Scientist: The target is a YmaF family protein from Eubacteriales, possibly just one domain of it: MYARNKQPDHDQRPHVHEYRNETSVDDRHRHRMEGITGPVVQVGNSHIHYLCGSTSFDDGHRHFYTDYTGPARYSRDDSHFHEYNGYVAHAGDPLHVHKYHDKTGPAIYSHFY

The starting binder is a nanobody, numbered sequentially along its chain: QVQLQESGGGLVQPGGSLRLSCAASGRTLSDYDASWFRQAPGKEREFVAVAFRIGGATFYADSVQGRFTVSRDDAKNTVYLQMNSLKPEDTAVYYCAINRKTRSGAQIFYWGQGTQVTVSA

Co-folded model of the target and the binder:
Amino acid sequence: MYARNKQPDHDQRPHVHEYRNETSVDDRHRHRMEGITGPVVQVGNSHIHYLCGSTSFDDGHRHFYTDYTGPARYSRDDSHFHEYNGYVAHAGDPLHVHKYHDKTGPAIYSHFY
Amino acid sequence: QVQLQESGGGLVQPGGSLRLSCAASGRTLSDYDASWFRQAPGKEREFVAVAFRIGGATFYADSVQGRFTVSRDDAKNTVYLQMNSLKPEDTAVYYCAINRKTRSGAQIFYWGQGTQVTVSA
Repeated sequence: MYARNKQPDHDQRPHVHEYRNETSVDDRHRHRMEGITGPVVQVGNSHIHYLCGSTSFDDGHRHFYTDYTGPARYSRDDSHFHEYNGYVAHAGDPLHVHKYHDKTGPAIYSHFY
Repeated sequence: QVQLQESGGGLVQPGGSLRLSCAASGRTLSDYDASWFRQAPGKEREFVAVAFRIGGATFYADSVQGRFTVSRDDAKNTVYLQMNSLKPEDTAVYYCAINRKTRSGAQIFYWGQGTQVTVSA
């Protein structure tokens, strides 16, 4: 269960975040995860984003992942990021998973017509 | 017991369209993210599209963006993949999958049996 921000979310503009991390070492290797989150998803008094993709190809395979970030974490200058953690899907021989835990980069705003 | 059954595959000419369906049983689809993957002979299974359970969000692989549309009907416990402007490189067995994150952060995936899509002149 994510900690909830009890104050109104103050960045409601459409945006996404970049993410990049290396997974835990399991079965004697690790993978890189990187990409761009999905758009804002409002949840209570905050917002989250989703991540989805495949890891780098290492040790002869990739792992698929989908996840949701935690709520926005704001800095004094009103910029924010999101923490995310979890496990990638099973893959490899023998079948295994890797853990990840990191934070996104800052918001990337876009203009939609 | 979770079962996912894909249907709607077949033979189609380049530029044509197909609509795949995936009926879930044993689990309530609204509790899960739902995805499509595909695997061509001799290649790794690759991600195609996901319909997230929250916010109505969808996400697509670059190779299908703008041509495929994933959707879900939680009342019918069914996920769909509308495939338009099909190309020979879309030829593959297409798999439906659902997943959720446990309280510990682990991802639990369930997979369907697959349906063949062949795009050939």

Where do they meet?

Colleague: On a face made largely of the target's strands, including Tyr50, Cys52, Phe64, Thr66, Asp67, Tyr68 and Tyr87. The binder's CDR1 and CDR2 gather around Tyr68, its framework covers Cys52 and Phe64, and CDR3 reaches Asp67 and Tyr87. Three-letter names will mean target residues unless I say they are the binder's. None of these binders has been made or tested, so structures and outcomes alike are predictions.

Scientist: Consider phenylalanine 109 to valine in the binder's CDR3, where the ring rests on Phe64 and Ala89. Does it raise, lower or preserve binding?

Colleague: It lowers predicted binding, and no reliable bound arrangement emerges. Valine may be too short to cover that hydrophobic patch.

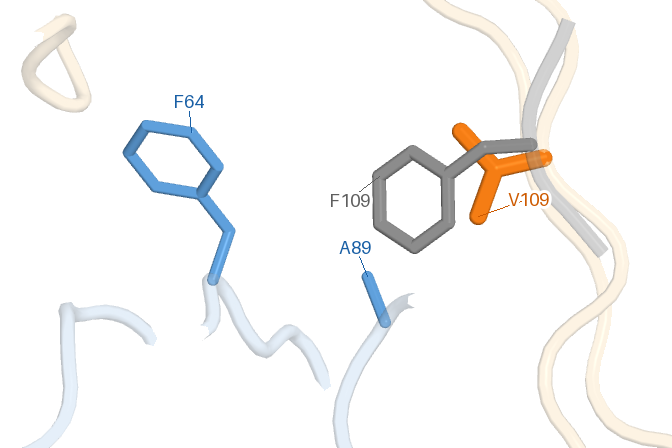
Phenylalanine 109 to valine beside Phe64 and Ala89, with the old side chain gray, the new one orange and target residues blue. Dashes in these pictures mark polar contacts in a single prediction; the text goes by what most predictions agree on, which may be fewer bonds.

Scientist: Rate alanine 106 to isoleucine, at a CDR3 position that only grazes Tyr87. Does it help, hurt or do neither?

Colleague: It is predicted to help, and we keep it. Isoleucine settles against Tyr87. The added hydrophobic contact probably outweighs the loss of a backbone hydrogen bond between binder Gly105 and Tyr87, and of binder Lys101's packing against Asp67.

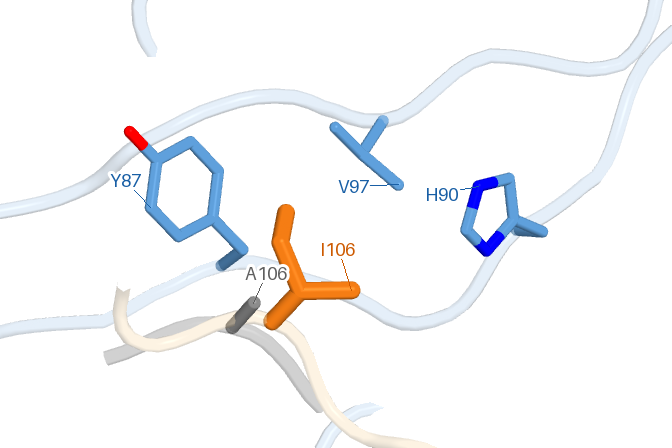
Alanine 106 to isoleucine, with Tyr87, His90 and Val97.

Scientist: In CDR2, phenylalanine 52 lies against Tyr50 and Tyr68. After phenylalanine 52 to glycine, is the binder worse than the best design so far?

Colleague: No, it is predicted to bind better, so glycine stays. It hardly reaches Tyr68, but binder Val50 now meets Tyr50, Ile54 of the binder meets Ile48, and binder Glu44 pairs with Arg62, though some contact with Phe64 and Tyr50 goes. Removing the side chain may let the loop seat more comfortably.

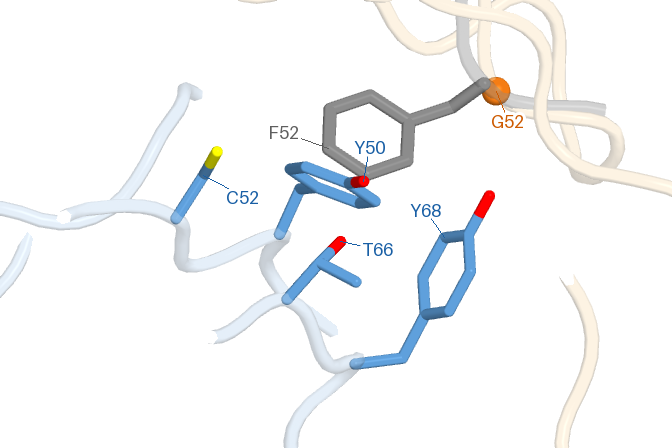
Phenylalanine 52 to glycine, with Tyr50, Cys52, Thr66 and Tyr68.

Scientist: Take aspartate 33 to leucine, glycine 105 to tyrosine and phenylalanine 109 to tryptophan together. The aspartate, in CDR1, touches and hydrogen-bonds to Tyr68, the glycine skims Gly86 and Tyr87, and the phenylalanine now contacts Thr66 and Ala89. Which way does binding move?

Colleague: Down, in the prediction. Leucine meets Tyr50, Thr66 and Asp67, tyrosine meets Asn85, and tryptophan adds Tyr65. However, binder positions 33, 53 and 54 lose their hold on Tyr68. That may be the cost, though no single substitution can be blamed.

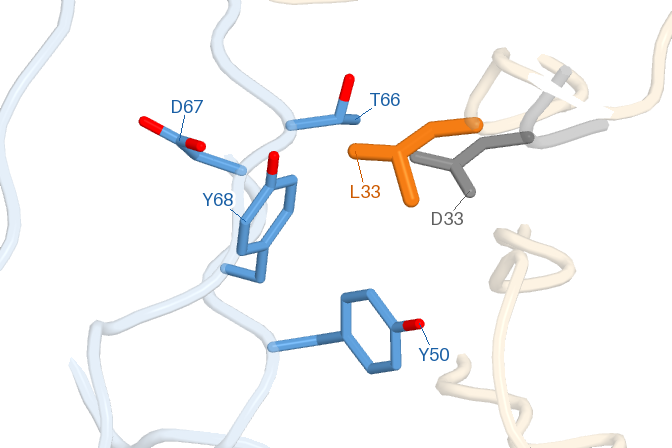
Aspartate 33 to leucine, with Tyr50, Thr66, Asp67 and Tyr68.

Scientist: How would you rate aspartate 31 to asparagine, lysine 101 to arginine and glutamine 107 to arginine? Position 31, in CDR1, has no lasting contact. In CDR3, the lysine pairs with Asp67 and bonds to Asn85's backbone, while the glutamine touches Thr66 and bonds to its backbone.

Colleague: The set helps predicted binding and is carried forward. Asparagine stays uninvolved, both arginines preserve the old contacts, and binder Arg107 adds a salt bridge to Asp67. Binder Ile106 also reaches Val97, while the Arg62 and Ile48 contacts lapse. Extra positive charge beside Asp67 is a plausible reason, but this round cannot divide the credit.

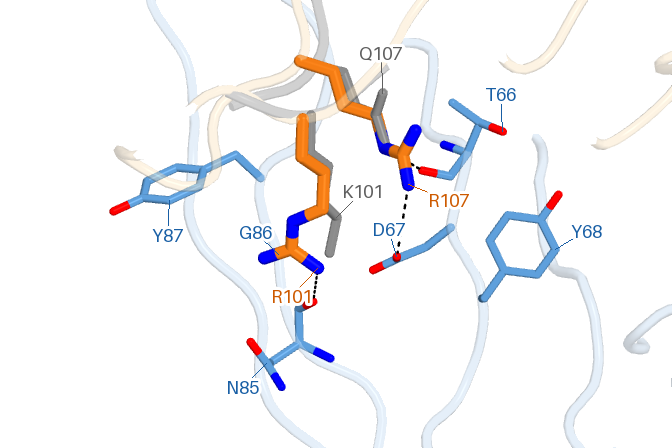
Glutamine 107 to arginine and lysine 101 to arginine, with Thr66, Asp67, Tyr68 and Asn85 through Tyr87.

Scientist: Isoleucine 106 now sits against Tyr87 and Val97. Does isoleucine 106 to valine make a worse binder?

Colleague: No, predicted binding is about the same, and isoleucine stays. Valine reaches the same partners, so a smaller branched side chain seems sufficient.

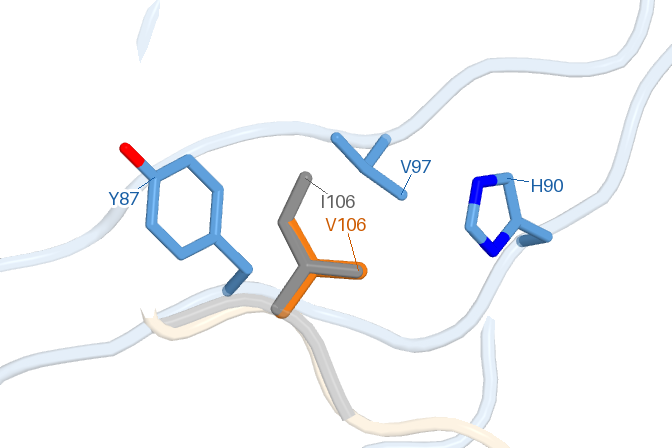
Isoleucine 106 to valine, with Tyr87, His90 and Val97.

Scientist: Consider arginine 53 to serine in CDR2, where the backbone hydrogen-bonds to Tyr68. Does binding rise, fall or hold?

Colleague: It is predicted to hold, and we keep arginine. Serine makes the same backbone bond, suggesting the side chain matters little. Binder Ile54 loses its backbone bond to Tyr68, while the Arg62 salt bridge returns.

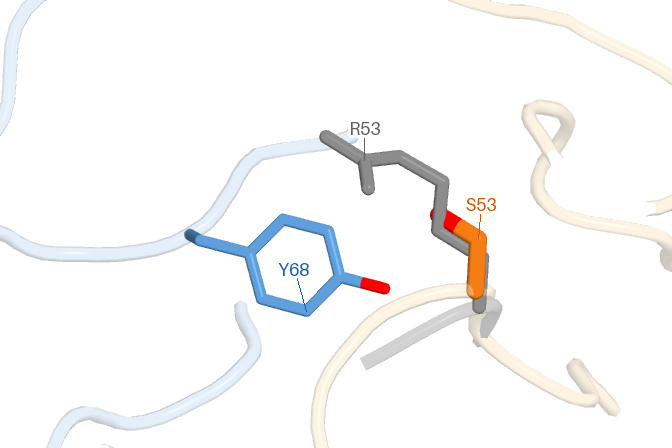
Arginine 53 to serine, beside Tyr68.

Scientist: Rate aspartate 33 to serine, arginine 53 to lysine and isoleucine 106 to leucine. The first two positions bond to Tyr68, and the third contacts Tyr87 and Val97.

Colleague: Together they hurt predicted binding badly. Lysine and leucine retain the old contacts, but serine leaves Tyr68 and only brushes Tyr50. That makes position 33 the likeliest cause, without isolating it.

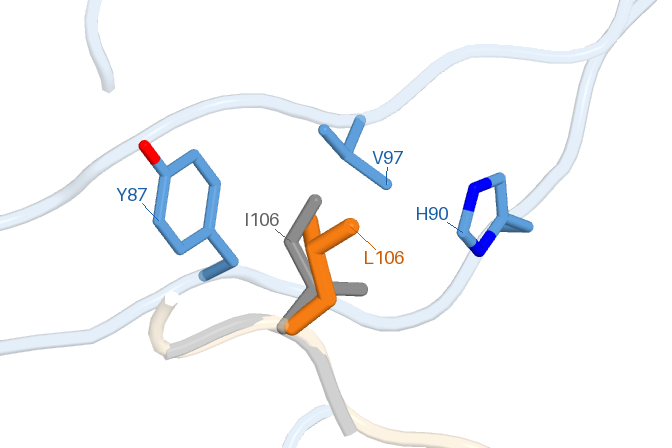
Isoleucine 106 to leucine, with Tyr87, His90 and Val97.

Scientist: Isoleucine 54, in CDR2, leans on Tyr68 and bonds to it through the backbone. Is the binder worse after isoleucine 54 to arginine?

Colleague: Yes, far worse in the prediction, with no dependable docking. A long, charged side chain probably suits the hydrophobic surroundings of Tyr68 poorly.

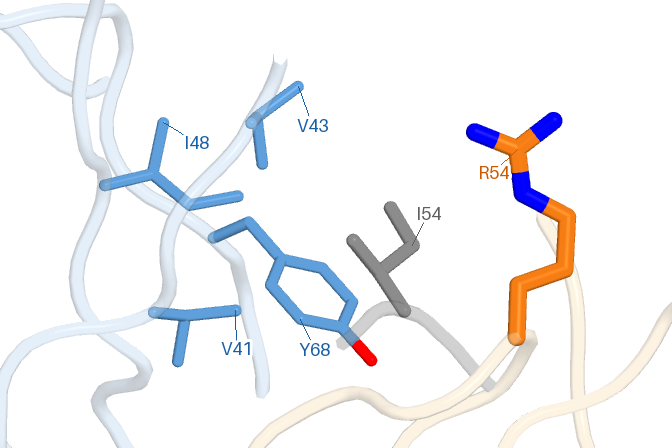
Isoleucine 54 to arginine, laid onto the earlier design's pose, with Val41, Val43, Ile48 and Tyr68.

Scientist: What does phenylalanine 109 to leucine do to binding? The ring currently covers Phe64 and Ala89.

Colleague: It lowers predicted binding. Leucine keeps Phe64 but misses Ala89. As with valine, a smaller aliphatic side chain seems unable to span the patch.

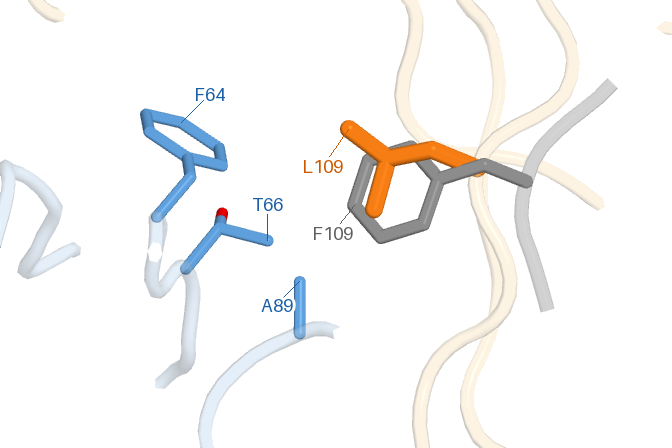
Phenylalanine 109 to leucine, with Phe64, Thr66 and Ala89.

Scientist: Is glycine 55 to threonine helpful, harmful or neutral? This CDR2 glycine just skims Val41.

Colleague: Harmful, by the prediction. Threonine gets no better grip on Val41, and binder Ile54 loses its backbone bond to Tyr68, although binder Ala57 gains contact there. The loop may need glycine's flexibility.

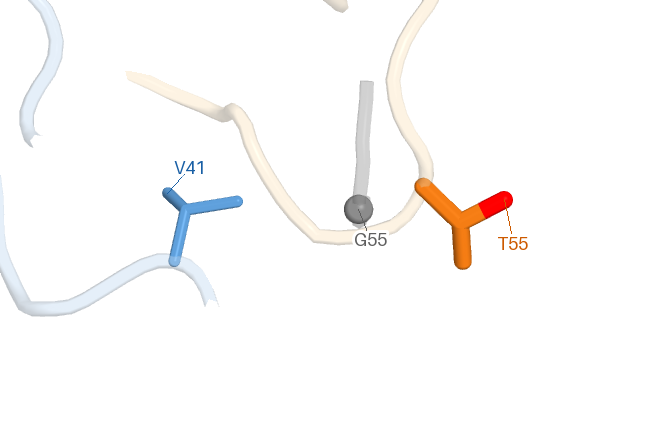
Glycine 55 to threonine, beside Val41.

Scientist: Now glycine 55 to glutamate, arginine 101 to tyrosine and glycine 105 to tryptophan. The glycines graze Val41 and Tyr87 respectively, and the arginine holds Asp67 and Asn85. Is this a worse binder?

Colleague: Yes, it is expected to bind much worse. Glutamate still only grazes Val41. Both new rings reach Tyr87, but position 101 gives up its salt bridge, and binder Ile106 loses Tyr87 and Val97. The rings may displace a better arrangement, though their effects are mixed with the glutamate's.

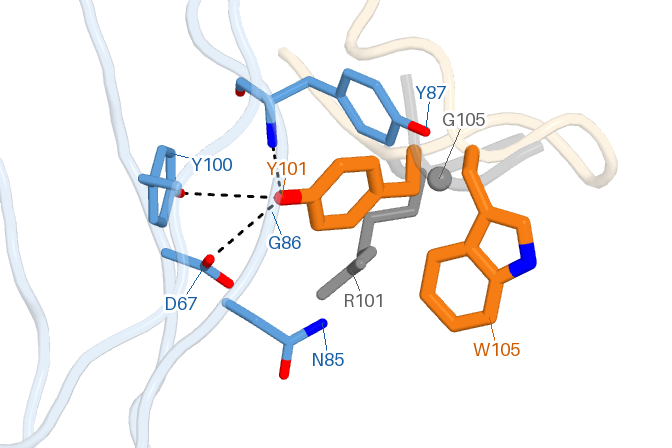
Arginine 101 to tyrosine and glycine 105 to tryptophan, with Asp67, Asn85, Gly86, Tyr87 and Tyr100.

Scientist: Consider glycine 52 to valine, where the glycine makes only faint contact with Tyr68. Does binding go up, go down or stay level?

Colleague: Predicted binding drops sharply. Valine touches Tyr50 and Tyr68, as phenylalanine did, so contacts alone don't explain it. Since glycine beats both, I infer that a bulky side chain here crowds the interface or strains the loop.

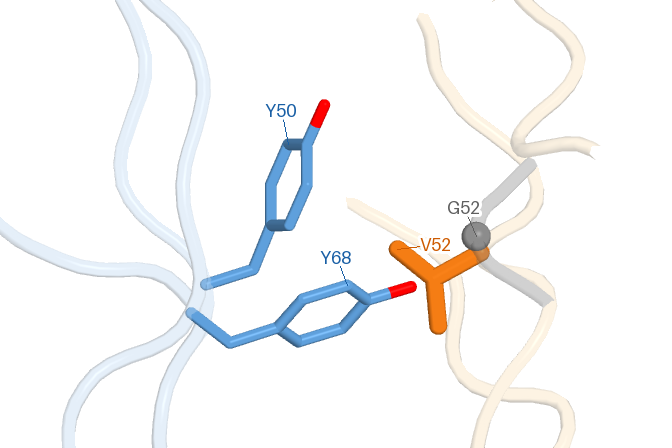
Glycine 52 to valine, with Tyr50 and Tyr68.

Scientist: Rate isoleucine 54 to leucine, phenylalanine 59 to valine and serine 104 to isoleucine. The isoleucine holds Tyr68, the CDR2 phenylalanine spans Thr37, Gly38, Tyr50 and Cys52, and the CDR3 serine brushes Tyr87.

Colleague: They are predicted to hurt greatly. Leucine touches Tyr68 without the backbone bond, valine loses Thr37 and Gly38, and position 104 gains nothing. Binder Asp33 also shifts toward Tyr50. Either CDR2 substitution could be responsible.

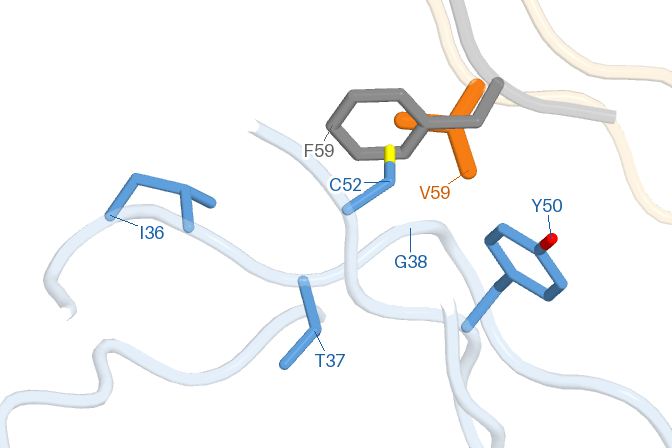
Phenylalanine 59 to valine, with Ile36, Thr37, Gly38, Tyr50 and Cys52.

Scientist: Is the binder worse with isoleucine 54 to asparagine, glycine 55 to glutamate and glycine 105 to leucine? Those positions respectively hold Tyr68, skim Val41 and skim Tyr87.

Colleague: Yes, the modelled binding is far weaker. Leucine rests on Tyr87 and the framework gains contact with Phe64, but positions 54 and 55 come away from the target, and binder Asp33 and Arg53 lose contacts with Tyr68. The polar pair may release CDR2, though neither is isolated here.

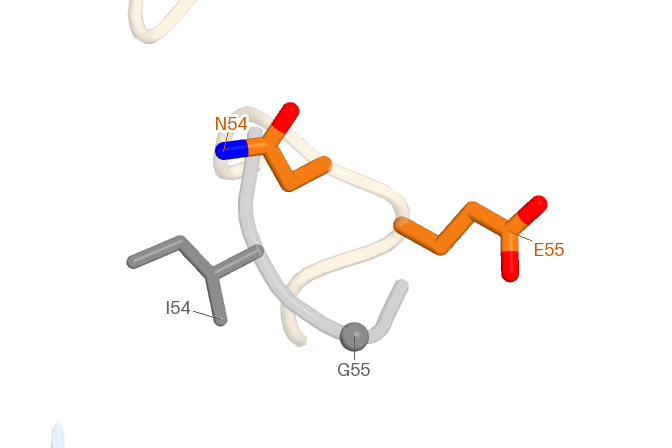
Isoleucine 54 to asparagine and glycine 55 to glutamate, with the old binder laid onto the new pose and no target residue close enough to draw.

Scientist: Consider isoleucine 54 to methionine alone, again at the contact with Tyr68. Does it raise, lower or preserve binding?

Colleague: It lowers predicted binding steeply. Methionine finds no stable contact, and binder Asp33 stops lying against Tyr68 and bonds to Tyr50. Hydrophobicity is apparently not enough, and isoleucine's compact, beta-branched shape may be what matters.

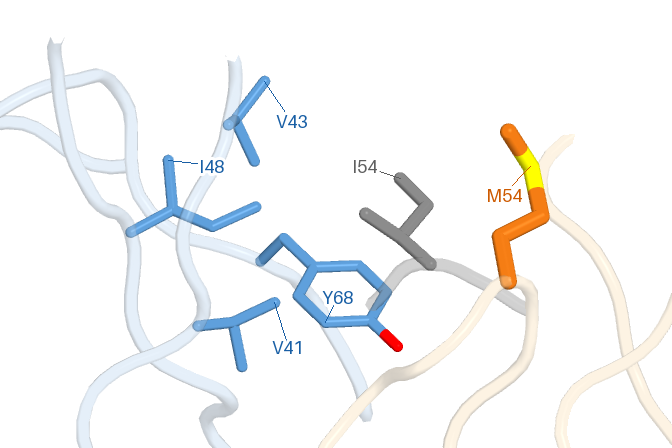
Isoleucine 54 to methionine, with Val41, Val43, Ile48 and Tyr68.

Scientist: Rate isoleucine 54 to arginine, phenylalanine 59 to tryptophan and asparagine 99 to aspartate. Position 54 holds Tyr68, position 59 covers Thr37, Gly38, Tyr50 and Cys52, and position 99, in CDR3, grazes Thr66.

Colleague: The predicted harm is large, and no trustworthy complex forms. The arginine did that by itself, so we learn little about the other two.

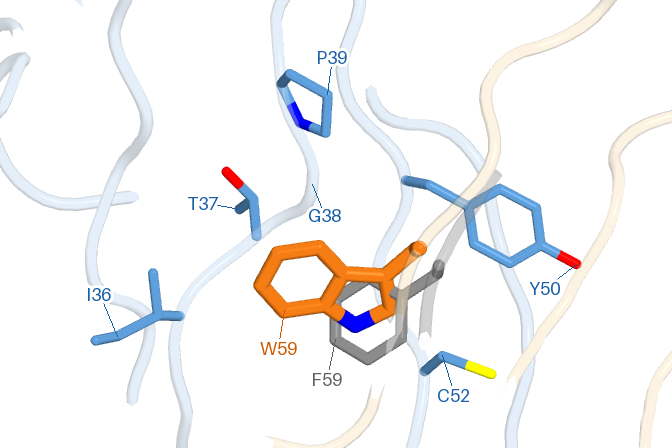
Phenylalanine 59 to tryptophan, with Ile36 through Pro39, Tyr50 and Cys52.

Scientist: Take arginine 101 to tyrosine, serine 104 to asparagine and phenylalanine 109 to tyrosine. The arginine holds Asp67 and Asn85, the serine brushes Tyr87, and the phenylalanine covers Phe64 and Ala89. Is that worse than the best design so far?

Colleague: Yes, it is predicted to be much worse. Binder Tyr101 scarcely reaches Asp67, position 104 remains marginal, and binder Tyr109 trades Phe64 for a hydrogen bond to Thr66. The lost salt bridge and lost aromatic contact may both contribute.

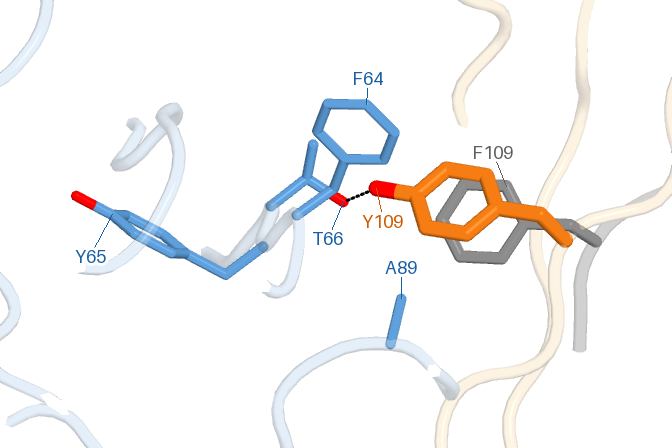
Phenylalanine 109 to tyrosine, with Phe64, Tyr65, Thr66 and Ala89.

Scientist: Consider arginine 107 to glutamine. The arginine touches Thr66, bonds to its backbone and pairs with Asp67. What happens to binding?

Colleague: It is predicted to fall. Glutamine hydrogen-bonds to Thr66 and to Tyr87's backbone, but cannot form the salt bridge. Reverting this position alone suggests that the charge pair is worth more than those neutral bonds.

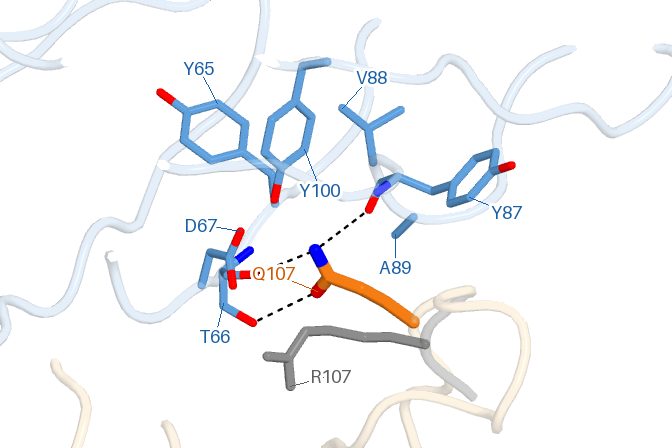
Arginine 107 to glutamine, with Tyr65 through Asp67, Tyr87 through Ala89, and Tyr100.

Scientist: Which design comes out best overall?

Colleague: The one from round five, combining alanine 106 to isoleucine, phenylalanine 52 to glycine, aspartate 31 to asparagine, lysine 101 to arginine and glutamine 107 to arginine. It is predicted to bind far better than the start, with a confidently modelled interface.

Its sequence is: QVQLQESGGGLVQPGGSLRLSCAASGRTLSNYDASWFRQAPGKEREFVAVAGRIGGATFYADSVQGRFTVSRDDAKNTVYLQMNSLKPEDTAVYYCAINRRTRSGIRIFYWGQGTQVTVSA

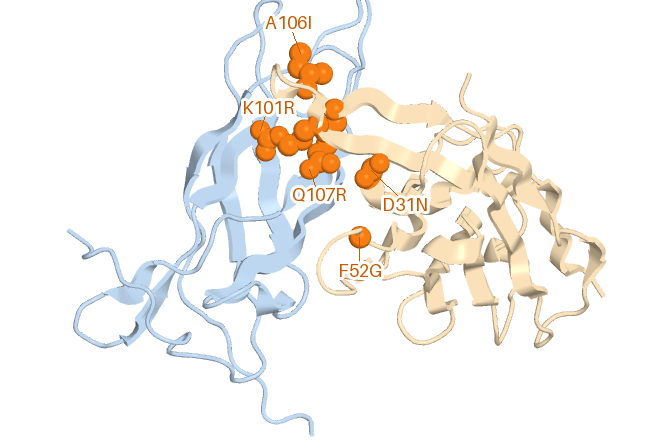
The final complex, with the target pale blue, the binder pale orange and side chains that differ from the start as orange spheres.

Scientist: So what does this target want from a binder?

Colleague: Around Tyr68, the predictions favor isoleucine at binder position 54, glycines at 52 and 55, and backbone hydrogen bonds from 53 and 54. Aspartate 33 also looks worth keeping, though it only changes alongside other positions. Beside Asp67 they favor arginine at 107 and probably a positive charge at 101. Tyr87 and Val97 suit isoleucine or valine at 106, while Phe64 and Ala89 suit phenylalanine at 109. The binder's phenylalanines 37, 47 and 59 complete the cover over Phe64, Cys52 and Tyr50.

The predictions argue against bulk at 52, long or charged replacements at 54, smaller aliphatic residues at 109, and adding contacts at the expense of the hold on Tyr68 or the salt bridges to Asp67.